Scientist: The binder covers a mixed surface: greasy strands in the middle, a helical stretch carrying arginines on one side, and a histidine-rich loop on the other. The target is adenine deaminase from Gammaproteobacteria, possibly one domain of it. The binder is a 90-residue minibinder, and this starting design is the first parent sequence.
Target sequence: MNNSINHKFHHISRAEYQELLAVSRGDAVADYIIDNVSILDLINGGEISGPIVIKGRYIAGVGAEYADAPALQRIDARGATAVPGVY
Starting binder sequence: SESRVERYERRLDELIERLRELAERSELAREYYEQAQEYREFAEEEKEELARAYAEGRISAEEFEQSYMQSLQIFIYILQAEIYLLAQQQ

Co-folded model of the target and the binder:
């Protein structure tokens, strides 16, 4: 059974948080990185041009500093805009 | 006069407050709010560990700030996604 159908946002554990943080810092490999994409800048307002770094179902980081970050795969979003609720 | 770190902290705290307000009318939002309080504790624990590393000379002030902001950013995007999904009637 696919648990994503259960309509509940997953509660992250401390272990999952630590893994996300490791990916954010470049100490672990991301599942994938989305290139050529824009996302809302939730801190300063406006938009940030990616990349967007993904581990599991979560964003581990956003921004140009991730251009060379390690990932299992990279995806070209072809100039799309990402919405914060989409993984 | 607000530092970059303080801006990240303020944004996270604003999202937690929005979840608290939504929790008055949504049991799912109440669950997210309770989880967000735990996430805020994780971020505070990270800040404390980084402060020790800085005091011991293991990291620079810049490394402290960047590493703490990375922790805050993770939760900011999680909470915003939860608020967005609540609006979509998840």
């Amino acid at each position: 059974m696919n648990n994503s159908i259960n309509h509940k946002f997953h509660h992250i554990s401390r272990a999952e948080y630590q893994e996300l943080l490791a990916v954010s810092r470049g100490d672990a490999v991301a599942d994938y990185i989305i290139d050529n994409v824009s996302i809302l800048d939730l801190i300063n307002g406006g938009e940030i041009s990616g990349p967007i770094v993904i581990k599991g179902r979560y964003i581990a980081g956003v921004g140009a500093e991730y251009a060379d970050a390690p990932a299992l795969q990279r995806i070209d979003a072809r100039g799309a805009t990402a919405v914060p609720g989409v993984y | 006069s607000e530092s970059r770190v303080e801006r990240y902290e303020r944004r996270l705290d604003e999202l937690i407050e929005r979840l608290r307000e939504l929790a008055e009318r949504s049991e799912l939002a109440r669950e997210y709010y309770e989880q967000a309080q735990e996430y805020r504790e994780f971020a505070e624990e990270e800040k404390e560990e980084l402060a020790r590393a800085y005091a011991e000379g293991r990291i620079s002030a810049e490394e402290f700030e960047q590493s703490y902001m990375q922790s805050l950013q993770i939760f900011i995007y999680i909470l915003q996604a939860e608020i967005y999904l609540l609006a979509q009637q998840q």
What holds the two together?

Colleague: Mostly the binder's third helix. Its Tyr77 sits among target Ile39, Leu42, Ile59 and Val62, with Ile74, Ile76 and Ile78 alongside. On the second helix, Glu45 and Glu46 pair with target Arg14 and Arg25, while Tyr32, Gln35, Glu38 and Tyr39 face the loop from Phe9 to Ile12. The first helix reaches target Ile43 and Asn44. All of this is computed: a structure prediction model supplies the contacts and judges each change in binding, and nothing is measured in the lab.

Scientist: First trial: Ile74Thr/Phe75Tyr/Tyr77Arg. Ile74 touches target Leu20 and Leu21, Phe75 touches Tyr17, and Tyr77 fills the strand pocket and hydrogen-bonds to the backbone of Leu40. Would you keep this variant or drop it?

Colleague: Drop it; predicted binding suffers badly. The model can't place the complex reliably, so there are no new contacts to read. A likely reason is that a charged arginine and a polar threonine replace side chains that sat against greasy target residues, though the three substitutions can't be separated.

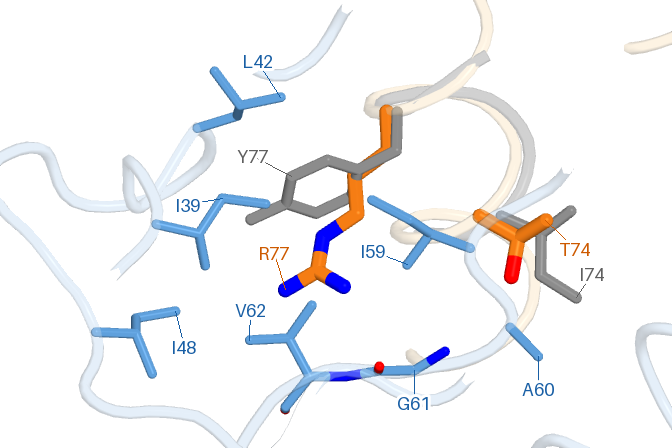
Tyr77Arg and Ile74Thr laid onto the earlier design's pose, old side chains gray, new ones orange, and target residues including Leu42, Ile59 and Val62 blue. In every panel, a dashed line is a polar contact in that particular model; only those that persist from model to model count as bonds in the text.

Scientist: Next trial, on the same parent sequence: Leu28Ile. Leu28 lies against target Lys8. Does the binder bind the target better with it?

Colleague: No, about the same by prediction, so the parent sequence stays. Ile28 loses its lasting contact with Lys8. That contact probably contributes little, as Lys8 still has Glu31 of the binder as a charge partner.

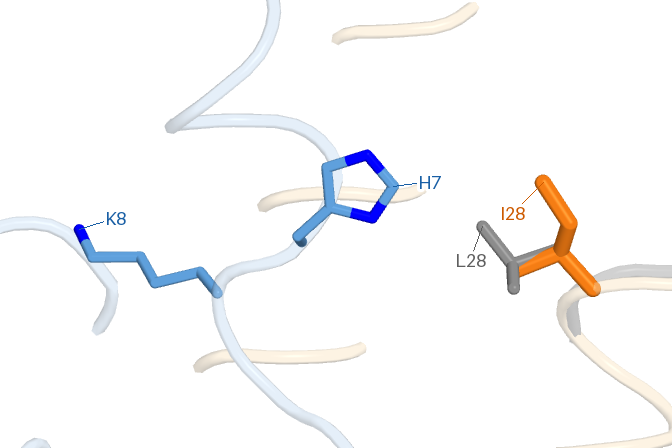
Leu28Ile, with target His7 and Lys8.

Scientist: Good or bad for binding: Gln70Glu? Gln70 hydrogen-bonds to the backbone of target Ser24 and touches Ser24 and Arg25.

Colleague: Neither good nor bad, according to the model, and it isn't carried forward. Glu70 gives up the Ser24 bond and forms a salt bridge with Arg25. One polar contact seems to pay for the other.

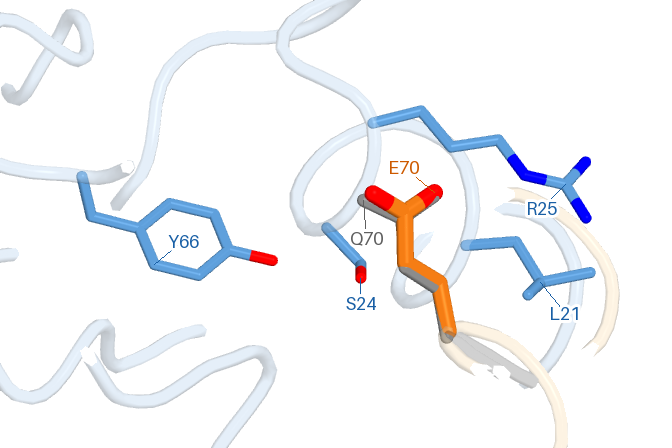
Gln70Glu, with target Leu21, Ser24, Arg25 and Tyr66.

Scientist: The next trial is Ala43Ile. Ala43 only grazes target Tyr17. What is its impact on binding strength?

Colleague: Predicted binding strength is unaffected, and the parent sequence stays. Ile43 also only grazes Tyr17. Elsewhere, Gln70 gains a hydrogen bond to target Tyr66 and Ile74 reaches Tyr17, yet the prediction doesn't move. The added bulk probably finds little to press against.

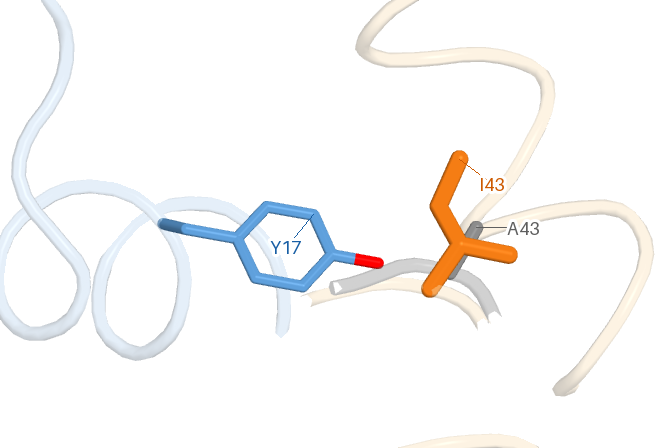
Ala43Ile, with target Tyr17.

Scientist: How does Glu65Asp look for binding? Glu65 has no lasting contact with the target.

Colleague: Promising: binding is predicted to improve, so Asp65 joins the parent sequence. It doesn't touch the target either. Gln70 now bonds to Tyr66 and Ile74 reaches Tyr17, but Ala43Ile brought the same two gains without any benefit. The contacts don't explain this result.

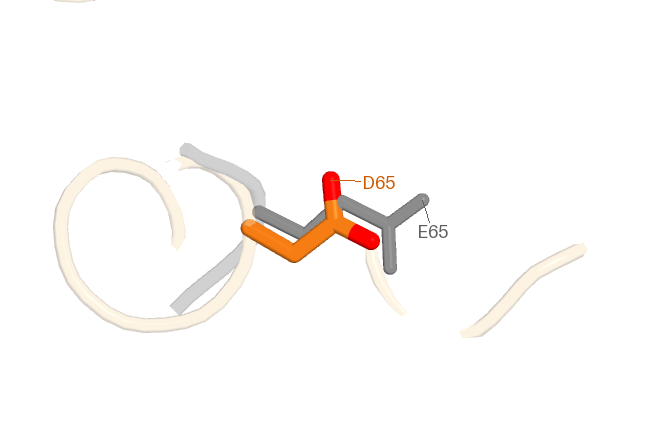
Glu65Asp, with no target residue close enough to be drawn.

Scientist: With Asp65 in place, the next trial is Ile78Val. Ile78 sits against target Ile12 and Tyr58. Keep it or drop it?

Colleague: Either way; predicted binding doesn't shift, and the parent sequence keeps Ile78. Val78 touches the same two residues. It is slightly smaller but just as greasy, which probably suffices here.

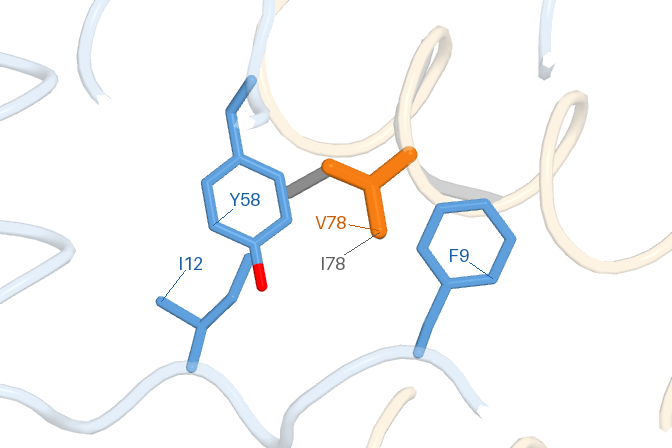
Ile78Val, with target Phe9, Ile12 and Tyr58.

Scientist: Now three together: Tyr8Ala/Phe75Tyr/Ile76Leu. Tyr8 lies against target Ile43, Phe75 against Tyr17, and Ile76 against Leu42. Does the binder bind better with them?

Colleague: No, worse, the model predicts, and all three are dropped. Each new residue keeps its predecessor's contact, and Leu76 even adds Ile43. The visible loss is next door, where the binder's Phe42 comes away from target Ser13 and Tyr17. That may be the cause, but the trial can't say which substitution is to blame.

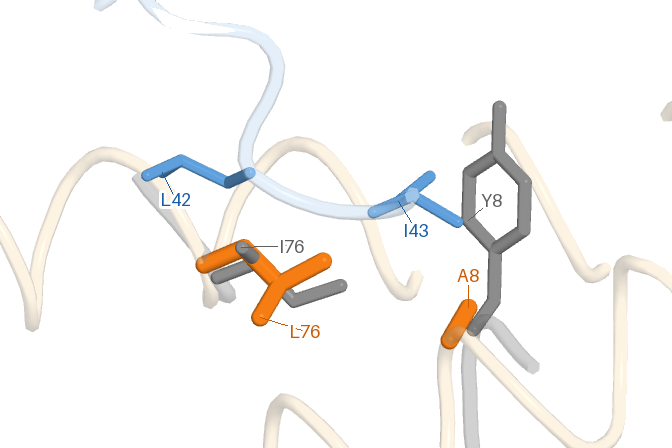
Ile76Leu and Tyr8Ala, with target Leu42 and Ile43.

Scientist: Good or bad for binding: Tyr32Asp? Tyr32 rests on target Phe9.

Colleague: Neither, by prediction, so Tyr32 stays. Asp32 leaves Phe9 and hydrogen-bonds to target His7 and His11, while the binder's Glu38 loses its own bond to His11. New polar contacts with the histidines probably offset the lost aromatic one.

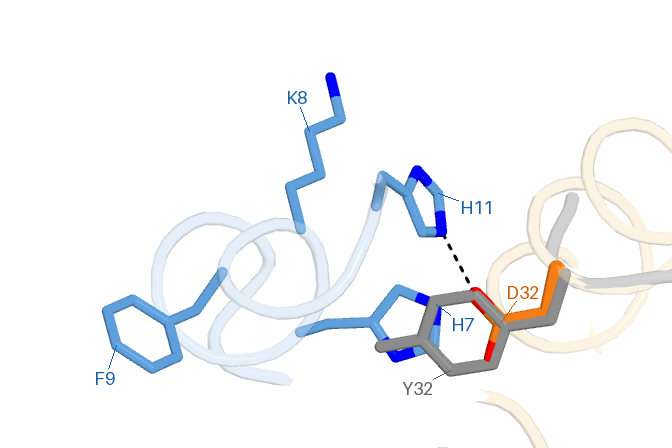
Tyr32Asp, with target His7, Lys8, Phe9 and His11.

Scientist: Next trial: Tyr84Asn, near the end of the third helix. In the current parent sequence Tyr84 does little more than brush target Pro84. What happens to binding strength?

Colleague: Predicted binding strength increases, and Asn84 is carried forward beside Asp65. Asn84 hydrogen-bonds to the backbone of target Pro84. A small polar side chain probably suits this exposed loop better than a large ring with little to rest on.

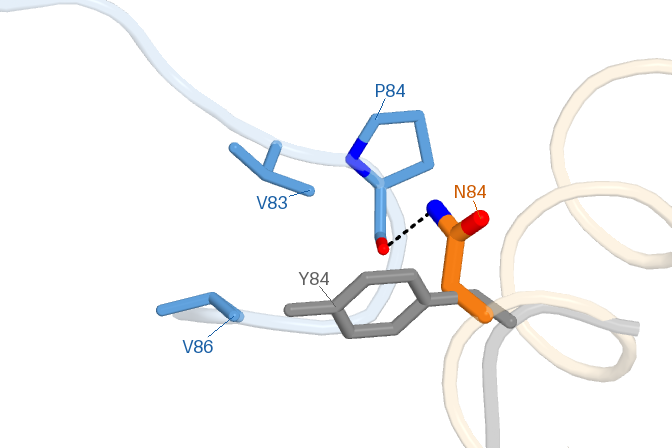
Tyr84Asn, with target Val83, Pro84 and Val86.

Scientist: The same position again: Asn84Thr. Asn84 holds that backbone bond to target Pro84. How does threonine look for binding?

Colleague: Poor; binding is predicted to deteriorate, and Asn84 stays. Thr84 merely skims Pro84 and makes no hydrogen bond to it. Both residues are polar, so the lost bond is the likelier reason, although contacts with Ser13 and Tyr17 are lost elsewhere too.

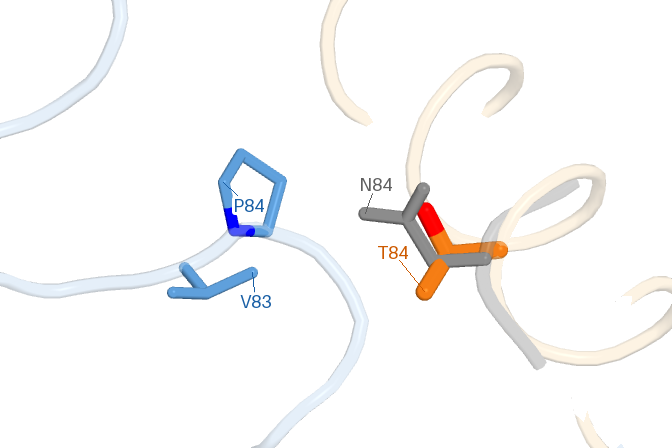
Asn84Thr, with target Val83 and Pro84.

Scientist: Would you keep Arg7Lys/Phe42Ile/Tyr77Leu or drop it? Arg7 touches target Ile43 and bonds to Asn44. Phe42 covers Ser13, Arg14 and Tyr17. Tyr77 touches Ile39, Leu42, Ile59, Val62 and Pro84, and bonds to the backbone of Leu40 and Leu42.

Colleague: Drop it; the model expects much weaker binding. Lys7 keeps both of its contacts, and Ile42 loses only Ser13. Leu77 keeps just Leu42 and Ile59 and can't hydrogen-bond through its side chain. The loss at 77 is the largest and so the likeliest cause, but the trial doesn't isolate it.

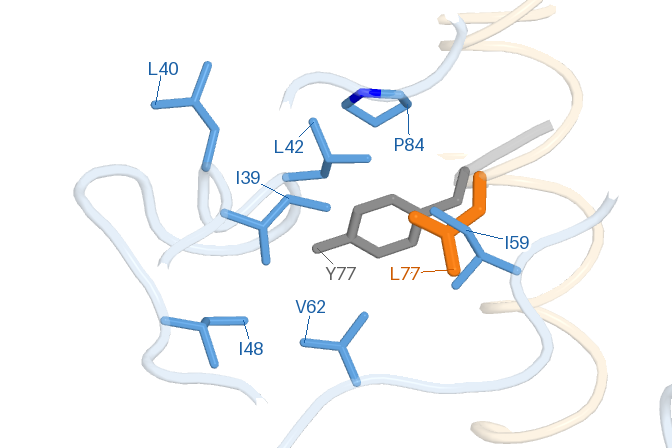
Tyr77Leu, with target Ile39, Leu40, Leu42, Ile59, Val62 and Pro84 among the residues drawn.

Scientist: Next trial, one substitution: Glu38Met. Glu38 hydrogen-bonds to target His11. Does the binder bind better with methionine?

Colleague: No, worse, by prediction, so Glu38 remains. Met38 has no lasting hold on the target, and the binder's Tyr39 also comes away from His11. Methionine can't replace the acid's hydrogen bond, which probably leaves this histidine poorly served.

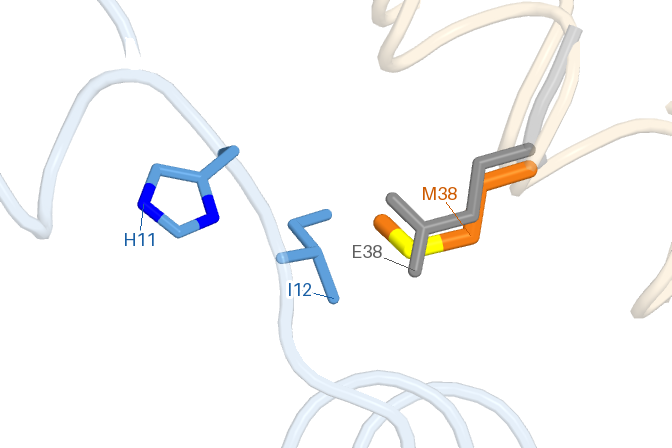
Glu38Met, with target His11 and Ile12.

Scientist: Good or bad for binding: Gln35Asp/Tyr39Leu/Phe75Leu? Gln35 touches target His11. Tyr39 touches His11 and Ile12 and bonds to Ile12's backbone. Phe75 lies against Tyr17.

Colleague: Good, in the model's view: binding improves, and all three join the parent sequence. Asp35 hydrogen-bonds to His11 and to the backbone of Ile12, and also touches Phe9. Leu39 keeps Ile12, and Leu75 keeps Tyr17. Glu38 loses its bond to His11, but Asp35 now fills that role. An acid facing a histidine is a plausible reason, though credit can't be divided among the three.

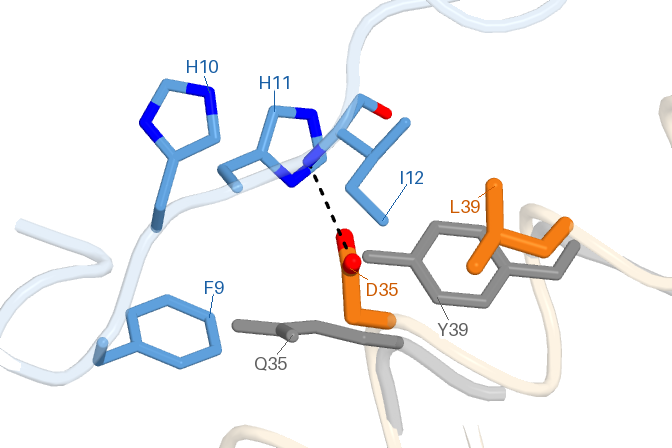
Gln35Asp and Tyr39Leu, with target Phe9, His10, His11 and Ile12.

Scientist: On this new parent sequence, Ile74Val. Ile74 touches target Tyr17, Leu20, Leu21 and Ala60. What is the impact on binding strength?

Colleague: Predicted binding strength is unaffected, and Ile74 stays. Val74 touches the same four residues. Gln70 loses its bond to Tyr66, seemingly without cost. Another branched, greasy side chain probably serves this patch equally well.

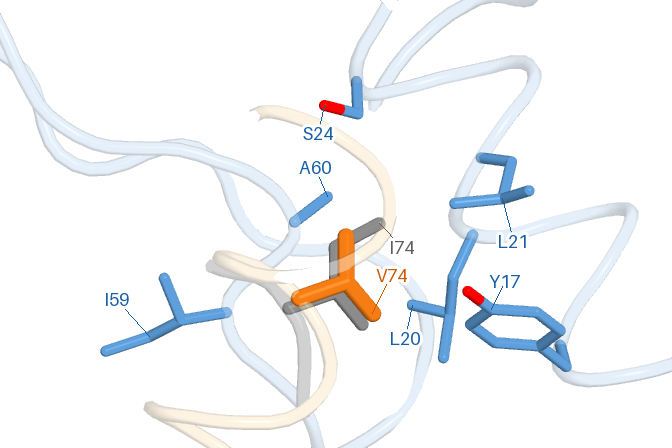
Ile74Val, with target Tyr17, Leu20, Leu21, Ser24, Ile59 and Ala60.

Scientist: How does Glu46Arg/Tyr77Met/Ala81Phe look for binding? Glu46 touches target Leu21 and forms a salt bridge with Arg25. Tyr77 still has its five side-chain neighbours and two backbone bonds, and Ala81 touches Pro84.

Colleague: Poor; binding is predicted to deteriorate sharply, and none of the three is kept. The whole binder shifts on the target. Arg46 ends up near Arg25, Met77 touches only Ile59, and Phe81 moves to Arg57. Placing like charges together is a likely fault, but the lost tyrosine and the bulkier residue at 81 can't be ruled out.

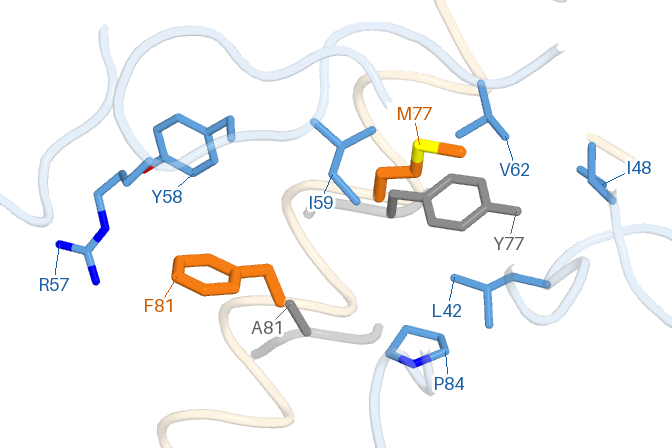
Tyr77Met and Ala81Phe, with target Leu42, Arg57, Ile59, Val62 and Pro84 among the residues drawn.

Scientist: Next trial: Ile76Trp alone. Ile76 sits against target Leu42 and Ile43. Keep it or drop it?

Colleague: Drop it; predicted binding suffers badly. Trp76 still touches both residues, but the binder's Arg7 leaves Ile43, and Gln70 loses its bonds to Ser24 and Tyr66. The ring is probably too bulky for the space, pushing its neighbours out of place.

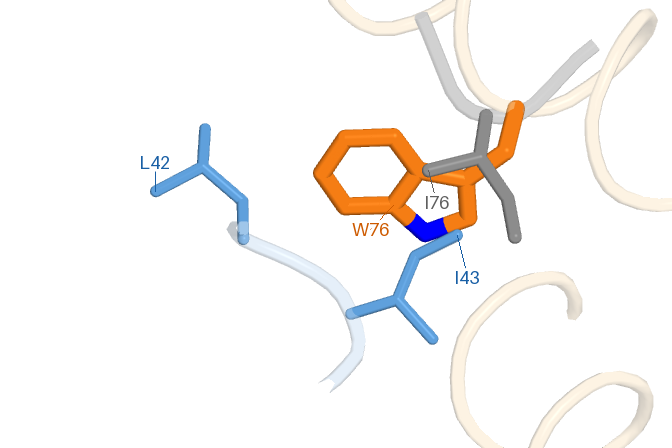
Ile76Trp, with target Leu42 and Ile43.

Scientist: Glu82Asp comes next. Glu82 has no lasting contact in this parent sequence. Does the binder bind better with aspartate?

Colleague: No, about the same, the model predicts, and Glu82 stays. Asp82 makes no lasting contact either. The charge is unchanged, and the side chain is only a little shorter.

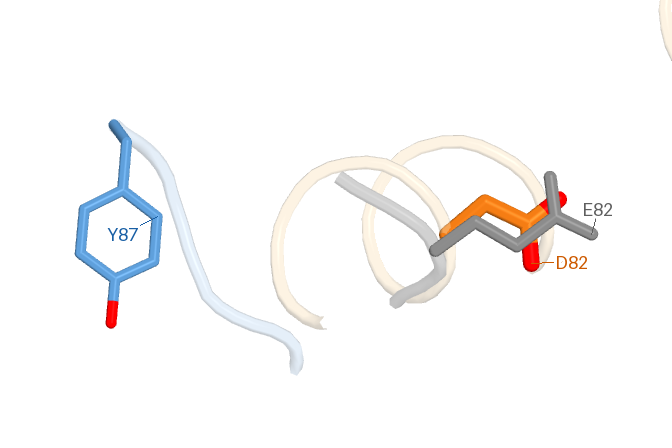
Glu82Asp, with target Tyr87.

Scientist: Good or bad for binding: Leu85Met? Leu85 has no steady partner on the target.

Colleague: Neither good nor bad, by prediction; the parent sequence is unchanged. Met85 finds no partner either. One greasy residue replaces another where little is at stake.

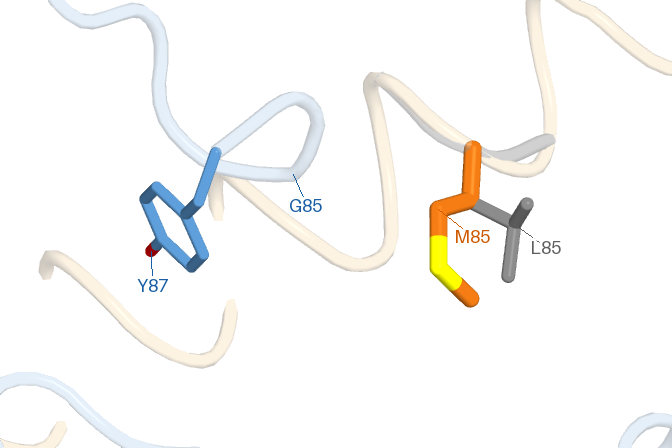
Leu85Met, with target Gly85 and Tyr87.

Scientist: And Glu46Tyr, with Glu46 touching target Leu21 and paired with Arg25? What does it do to binding strength?

Colleague: Predicted binding strength is unaffected, so Glu46 stays. Tyr46 still touches Leu21 and swaps the salt bridge for a hydrogen bond to Arg25. Either side chain seems able to satisfy both the greasy and the basic neighbour.

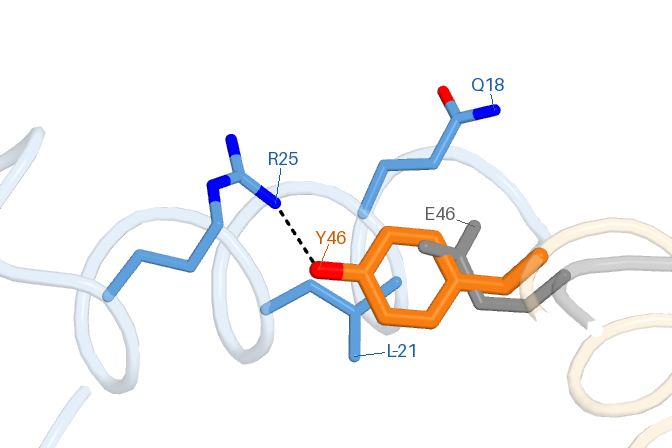
Glu46Tyr, with target Gln18, Leu21 and Arg25.

Scientist: Which sequence is the overall best, then?

Colleague: The current parent sequence, which carries Gln35Asp, Tyr39Leu, Glu65Asp, Phe75Leu and Tyr84Asn. It is predicted to bind far better than the starting design.
Best binder sequence: SESRVERYERRLDELIERLRELAERSELAREYYEDAQELREFAEEEKEELARAYAEGRISAEEFDQSYMQSLQILIYILQAEINLLAQQQ

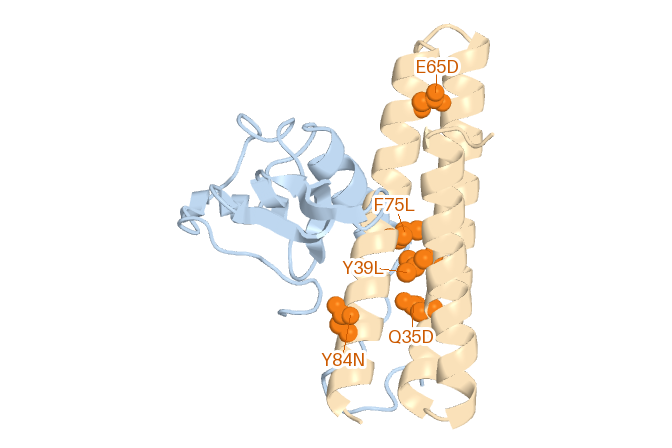
The whole final complex, target pale blue and binder pale orange, with the side chains that differ from the start as orange spheres.

Scientist: What does this target want from a binder?

Colleague: The predictions favor a greasy third helix against the strands. Tyr77 appears to be the anchor: arginine, leucine and methionine there all fall in trials that fare far worse, though never alone. Position 76 favors isoleucine; tryptophan is clearly too much, and leucine appears only in a losing trio. Positions 74 and 78 accept isoleucine or valine.

Scientist: And the polar parts?

Colleague: Near target Arg25, glutamate or tyrosine works at 46, and glutamine or glutamate at 70. Avoid placing a positive charge there; arginine at 46 is tried only within a failing trio, so that advice rests partly on charge. Near His11, the predictions favor keeping an acid in reach, from 35, 38 or even 32. At 84, they favor asparagine, which bonds to the loop backbone, over tyrosine or threonine.

Scientist: Where is the advice weakest?

Colleague: Leu39 and Leu75 arrive together with Asp35, so their separate value is unknown. Asp65 helps for no visible reason. Positions 28, 43, 82 and 85 tolerate the mild changes tried, so they offer little to gain from similar swaps. Above all, avoid bulk or charge that disturbs the strand-facing helix: there, the predicted losses are largest.